Designing a minibinder for a Caldicellulosiruptor helix-turn-helix domain

How do you grip a surface that mixes aromatic rings, polar amides and positive charges? Rings favor close packing, while polar and charged groups need partners to replace the water a binder pushes aside. That is the problem posed by this helix-turn-helix domain protein from Caldicellulosiruptor.

The target: MNILEKLRRERNLSISKVSIKTGLNYNILWQVEKGYRKAYPRMMKALSEFYGVAVNEIFEDDGTPKVVNR

The starting 93-residue minibinder: SRELRRLVRRYVAFFERQAAKGPGVDENALTEFDHRVMKSAETQVRVYEAALRELRRRGDRRGARMLARELAKARVYLRDRRAFERRERAAAQ

Co-folded model of the target and the binder:
């Protein structure tokens, strides 16, 4: 599980709801959260602002969502 | 449709520009471009397929190879998205 999934589930949000609330493209958001694509800088910032968590707490430098310990 | 043809032209132009720069696609640029214009995984595959045909028709072999790699990924995304959605529907019943 990565930090994006963790933060989202903690807030009882669907990926679709996050897409609506952030204005991020659902298709791309799904691909990033599921690990099919790296996030680009503006997307990283938008998610950081939405969740209230620093970019470097969510993403590796290359835009890969960080894996979390349970 | 007219919207689909417009998207195809935009992706053909994007991959022609990428091919002119070198053999590898700039993944950040592609992701940002997809973010602005791509509405669904199904549309992504259809647009990529049409753009690939056009790049091949124009003889842009590097652009076609770059797009073919991205199309293969897009097909995997679509397959996995559909499987996820099926599991979610089944779990809800």
């Amino acid at each position: 599980m990565n930090i994006l999934e963790k933060l989202r589930r903690e807030r009882n949000l669907s990926i679709s709801k996050v897409s609506i609330k952030t204005g991020l493209n659902y298709n791309i958001l799904w691909q990033v959260e599921k690990g099919y694509r790296k996030a680009y800088p503006r997307m990283m910032k938008a998610l950081s602002e939405f969740y209230g968590v620093a970019v470097n707490e969510i993403f590796e430098d290359d835009g890969t969502p960080k894996v979390v310990n349970r | 449709s007219r919207e689909l043809r417009r998207l195809v032209r935009r992706y053909v132009a994007f991959f022609e520009r990428q091919a002119a720069k070198g053999p590898g696609v700039d993944e950040n640029a592609l992701t940002e471009f997809d973010h602005r214009v791509m509405k669904s995984a199904e549309t992504q595959v259809r647009v990529y397929e049409a753009a690939l045909r056009e790049l091949r028709r124009r003889g842009d072999r590097r652009g076609a190879r770059m797009l073919a790699r991205e199309l293969a990924k897009a097909r995997v995304y679509l397959r996995d998205r559909r499987a996820f959605e099926r599991r979610e529907r089944a779990a809800a019943q």

Every structure and every shift in binding here is computed, and none has been checked by experiment. Each mutant is built on the current lead, initially the starting design, and its changes carry forward only if it takes over as lead. All changes are in the binder.

What does Gln44Ala + Tyr77His do?

Prediction: affinity is about the same. In helix 3, Ala44 gives up glutamine's hydrogen bonds to the target's Asn27 and Gln31. In helix 4, His77 still packs against the target's Gln31 and Tyr36, but hydrogen bonds to Gln31 instead of the Tyr36 backbone. The binder's Phe84 also gains packing, so losses and gains may cancel.

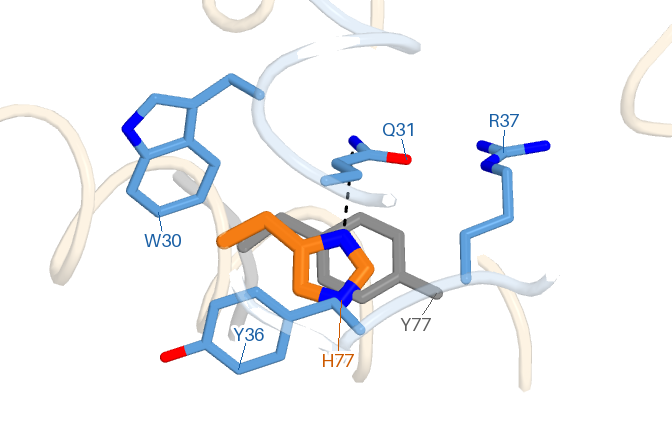
Tyr77His near the target's Trp30, Gln31, Tyr36 and Arg37, with the old side chain gray, the new one orange and target residues blue. Only one of the repeated predictions is pictured each time, with dashes for its possible hydrogen bonds; a bond that most other predictions lack is treated as absent in the text.

How about Asp34Gln, in helix 2?

Prediction: affinity is essentially unchanged. The salt bridge to the target's Arg37 disappears and the binder shifts. Its Thr31 loses the target's Arg37 and Tyr40, while its Tyr77 and Asp80 settle against the target's Trp30, which may compensate.

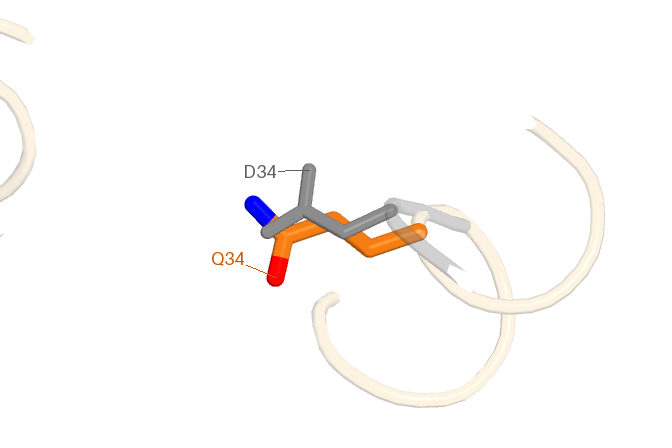
Asp34Gln, with the old binder laid onto the new pose and no target residue close enough to draw.

What happens with Asp34Trp + Asp80Val?

Prediction: affinity is lower, and the binder cannot be placed reliably. The changes remove the aspartate that pairs with the target's Arg37 and the helix 4 aspartate that hydrogen bonds to its Tyr36. Tryptophan may be too bulky here, but this pair cannot separate the two effects.

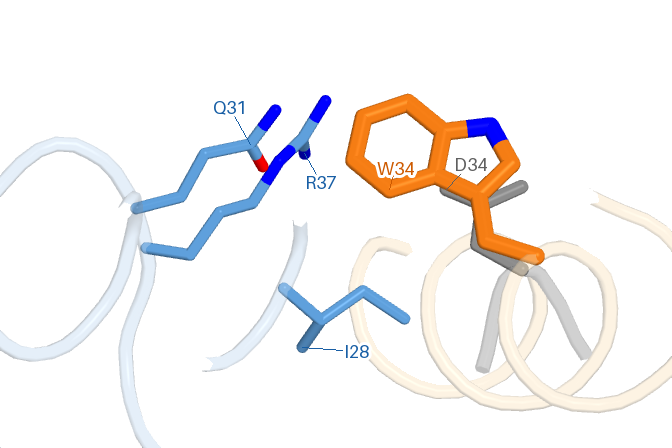
Asp34Trp with the target's Ile28, Gln31 and Arg37.

And Asp34Leu?

Prediction: affinity holds about level. Leucine only grazes the target's Asn25, Ile28 and Arg37, while the binder's loop gains contact with the target's Asn27. Both glutamine and leucine are tolerated, so this salt bridge appears dispensable.

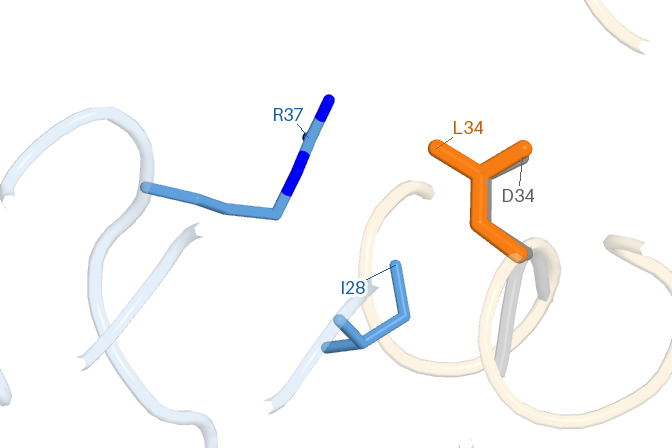
Asp34Leu beside the target's Ile28 and Arg37.

What about Lys39Ala + Ser40Ala, in the loop between helices 2 and 3?

Prediction: affinity is lower, with no dependable binding pose. In the current lead, Lys39 has no lasting target contact and Ser40 just brushes the target's Asn27, so contacts do not explain the loss.

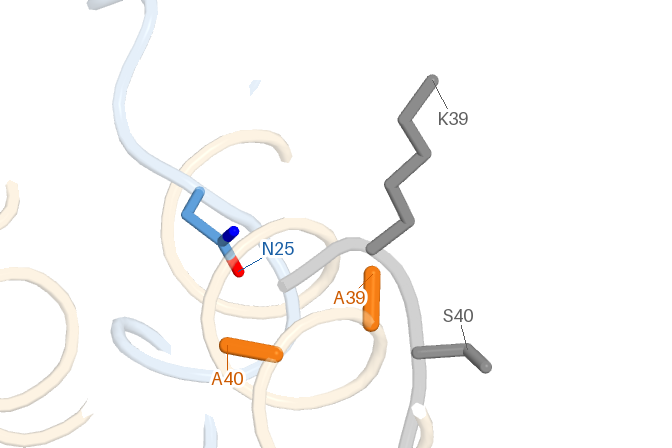
Lys39Ala + Ser40Ala laid onto the earlier design's pose, near the target's Asn25.

How does Ser40Ile fare?

Prediction: this mutant has lower affinity, and its placement is uncertain. Serine just before a helix often caps it by hydrogen bonding to the backbone. Neither isoleucine nor alanine can do that, so Ser40 may help shape the binder.

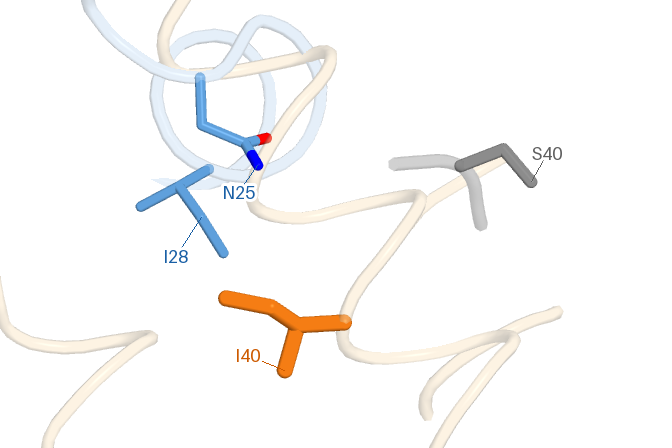
Ser40Ile laid onto the earlier design's pose, near the target's Asn25 and Ile28.

What comes of His35Asp + Asp80Val?

Prediction: affinity is much higher, and this becomes the current lead. In helix 2, Asp35 keeps histidine's hydrogen bonds to the target's Asn25 backbone and Tyr40, and packs against Ile28 in place of Leu24 and Asn25. Val80 loses a hydrogen bond to the target's Tyr36 but still packs against it.

A carboxylate is a strong hydrogen bond acceptor, and valine is easier than aspartate to bury against a ring. Either could explain the gain. Since Val80 appears here too, suspicion for the earlier Asp34Trp + Asp80Val loss leans toward tryptophan.

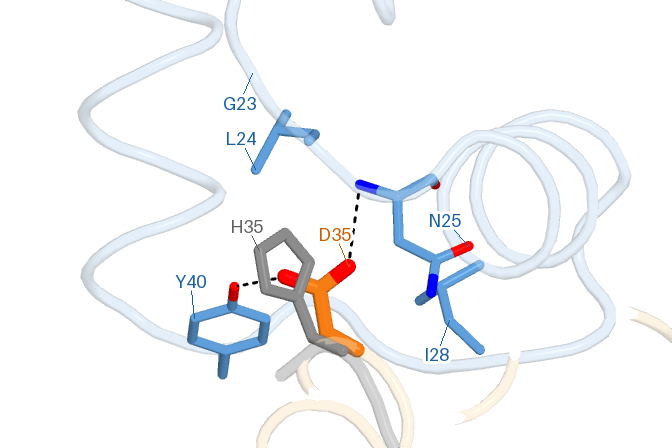
His35Asp among the target's Leu24, Asn25, Ile28 and Tyr40.

What is the effect of Thr31Glu + Lys39Arg?

Prediction: affinity is far lower, and no trustworthy pose emerges. Thr31, in helix 2, sits against the target's Arg37, Lys38 and Tyr40, hydrogen bonding to Arg37 and the Lys38 backbone. Glutamate may be too long for that niche despite the nearby positive charges. Lys39 has no steady target contact, but its replacement cannot be ruled out as a cause.

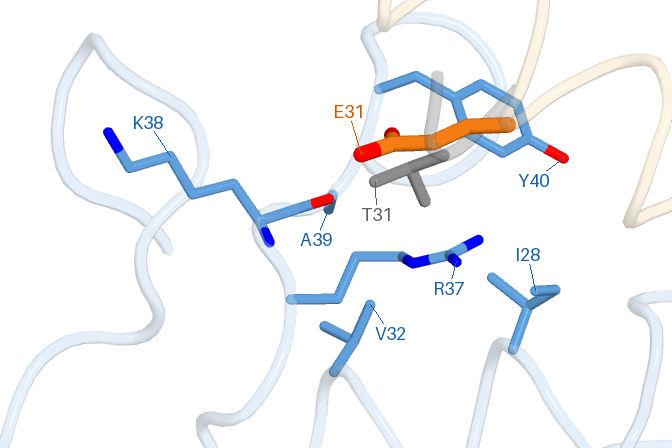
Thr31Glu with the target's Ile28, Arg37, Lys38 and Tyr40.

Where does Tyr77Ala take the design?

Prediction: affinity is higher, so Ala77 joins the current lead. Tyrosine's hydrogen bond to the target's Asn27 and its packing on Trp30 are lost, while alanine still meets Gln31 and Tyr36. Lost contacts do not explain a gain, but a smaller side chain may let helix 4 sit more comfortably.

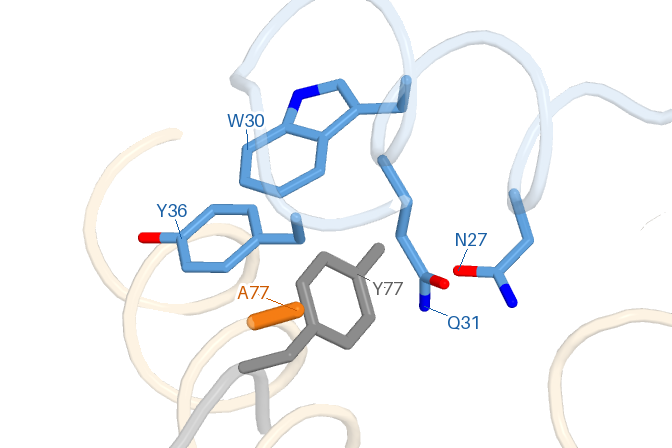
Tyr77Ala facing the target's Asn27, Trp30, Gln31 and Tyr36.

What does Glu27Gln do in helix 2?

Prediction: affinity is much lower. Glu27 packs against the target's Lys38 and forms a salt bridge with it, whereas glutamine hardly reaches it. The two side chains are nearly the same shape, which points to the negative charge as the important feature.

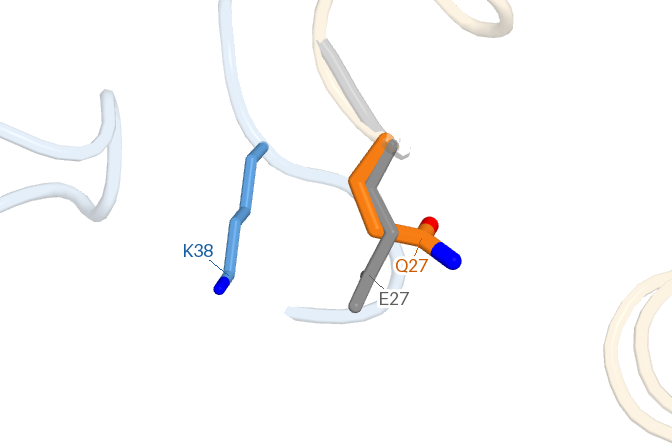
Glu27Gln beside the target's Lys38.

How about Met38Pro + Arg81Gln?

Prediction: this pair has higher affinity and takes over as the current lead. In the loop, Pro38 loses methionine's backbone hydrogen bond to the target's Asn25. In helix 4, Gln81 stays against the target's Trp30 but lets go of Tyr26 and Asn27, and the binder's Phe84 gains packing on Trp30. Proline may stiffen the loop, or glutamine may leave more room around the ring; neither is tested alone.

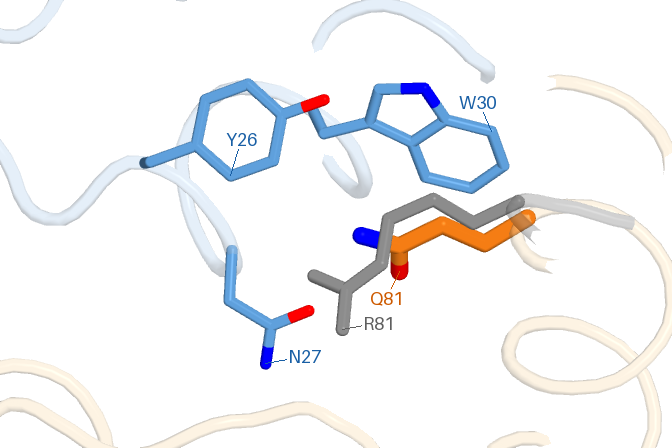
Arg81Gln near the target's Tyr26, Asn27 and Trp30.

What follows from Glu27Tyr + Asn28Arg?

Prediction: affinity is far lower. Tyr27 rests against the target's Arg37 instead of pairing with Lys38. Next to it in helix 2, Arg28 loses asparagine's hydrogen bonds to the backbone of the target's Ala39 and Asp62. The binder shifts, and its Thr31 lets go of the target's Lys38. Losing the charge at position 27 may be enough, so the cost of Arg28 is unclear.

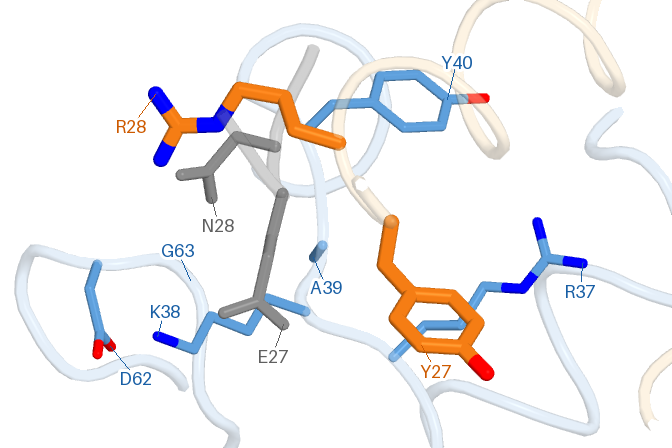
Glu27Tyr + Asn28Arg with the target's Arg37, Lys38, Ala39, Tyr40 and Asp62.

What about Ala41Ile + Glu85Ser?

Prediction: affinity ends up much lower. In helix 3, Ile41 packs against the target's Asn27, which alanine only skims. In helix 4, Ser85 loses a faint contact with the target's Tyr26. These differences do not account for the drop, though isoleucine could crowd the interface or serine could weaken its helix.

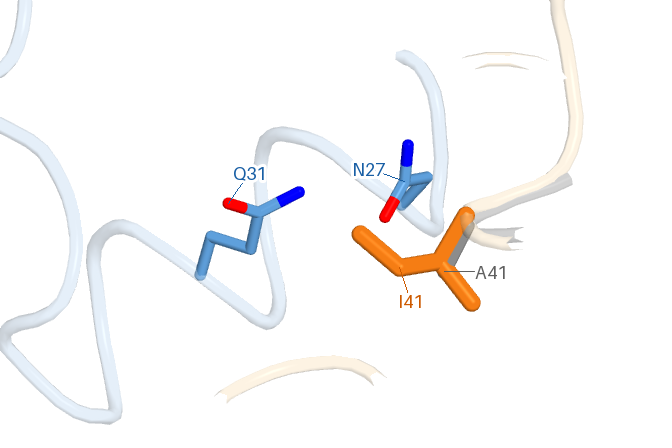
Ala41Ile near the target's Asn27 and Gln31.

How does Val37Glu + Phe84Met fare?

Prediction: much lower affinity results. In the loop, Glu37 loses valine's light touch on the target's Asn25. Met84 still packs against the target's Trp30, but a flexible chain may be a poorer partner than an aromatic ring. Either change could be responsible.

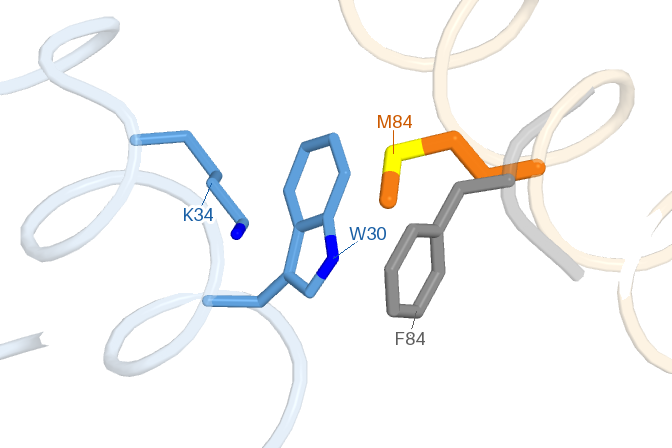
Phe84Met with the target's Trp30 and Lys34.

And Glu85Lys?

Prediction: there is no appreciable difference in affinity. Lysine packs against the target's Tyr26, and the binder's Gln44 and Gln81 gain hydrogen bonds to the target's Gln31 and Asn27, respectively. The extra contacts bring no clear benefit, and this position seems not to need a negative charge.

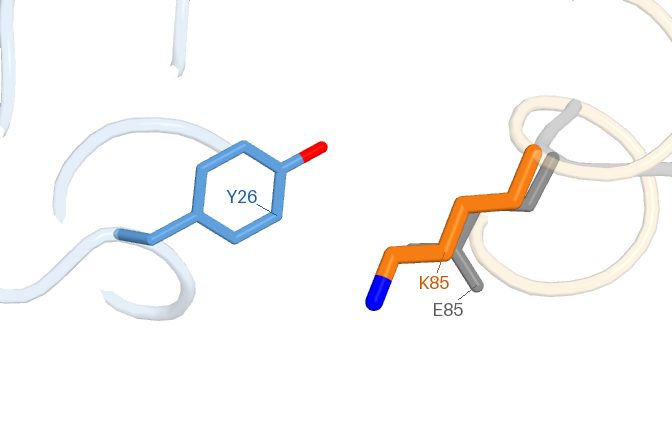
Glu85Lys beside the target's Tyr26.

What happens with Asp35Asn + Ala77Ile?

Prediction: affinity is far lower. Asn35 has a backbone hydrogen bond to the target's Asn25 but loses aspartate's contacts with Ile28 and Tyr40. Ile77 packs against the target's Gln31 and Tyr36, just as alanine does. The contacts cast suspicion on position 35, although added bulk at 77 may contribute.

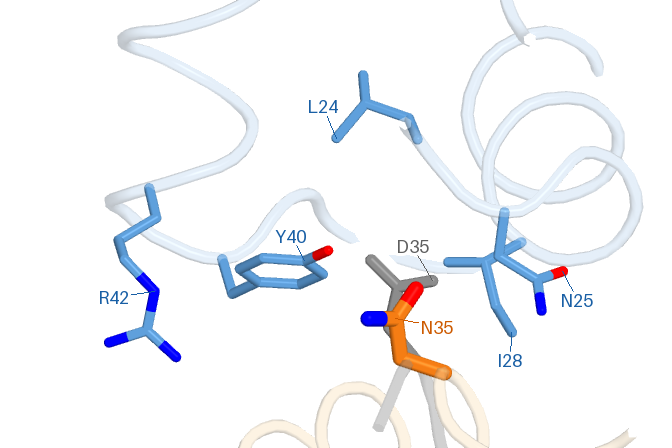
Asp35Asn among the target's Leu24, Asn25, Ile28, Tyr40 and Arg42.

The best design overall carries His35Asp + Met38Pro + Tyr77Ala + Asp80Val + Arg81Gln. Its predicted affinity is much higher than that of the starting design, and its interface is modelled with confidence.

Its sequence: SRELRRLVRRYVAFFERQAAKGPGVDENALTEFDDRVPKSAETQVRVYEAALRELRRRGDRRGARMLARELAKARVALRVQRAFERRERAAAQ

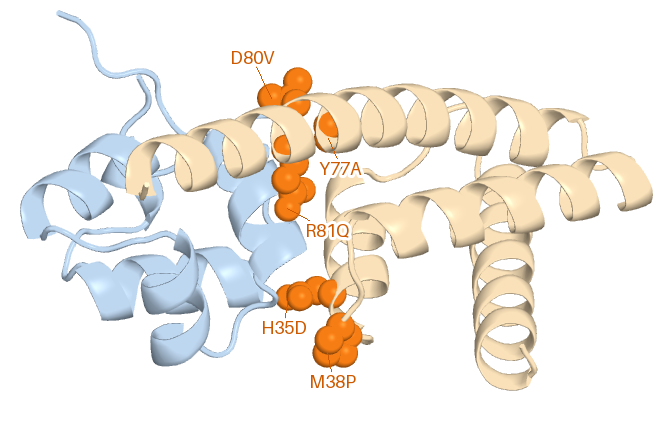
The final complex, with the target pale blue, the binder pale orange and side chains that differ from the start as orange spheres.

So what does this target want? On binder helix 2, the predictions favor precise polar partners. The clearest is negatively charged Glu27 against the target's Lys38. They also favor keeping Asn28 by the target's Ala39 and Asp62 backbone, compact Thr31 among its Arg37, Lys38 and Tyr40, and Asp35 at its Asn25 and Tyr40, though these three are only ever changed in pairs. The binder's Asp34 is more forgiving, despite its salt bridge.

On helix 4, the predictions favor packing over extra hydrogen bonds: small Ala77 against the target's Gln31 and Tyr36, nonpolar Val80 against its Trp30 and Tyr36, and neutral Gln81 and aromatic Phe84 against its Trp30. Of these, only Ala77 is supported by a single change.

They argue against neutralizing the binder's Glu27 or replacing its Ser40 with a nonpolar residue and, less firmly, against larger side chains at positions 31, 41 and 77 or tryptophan at 34.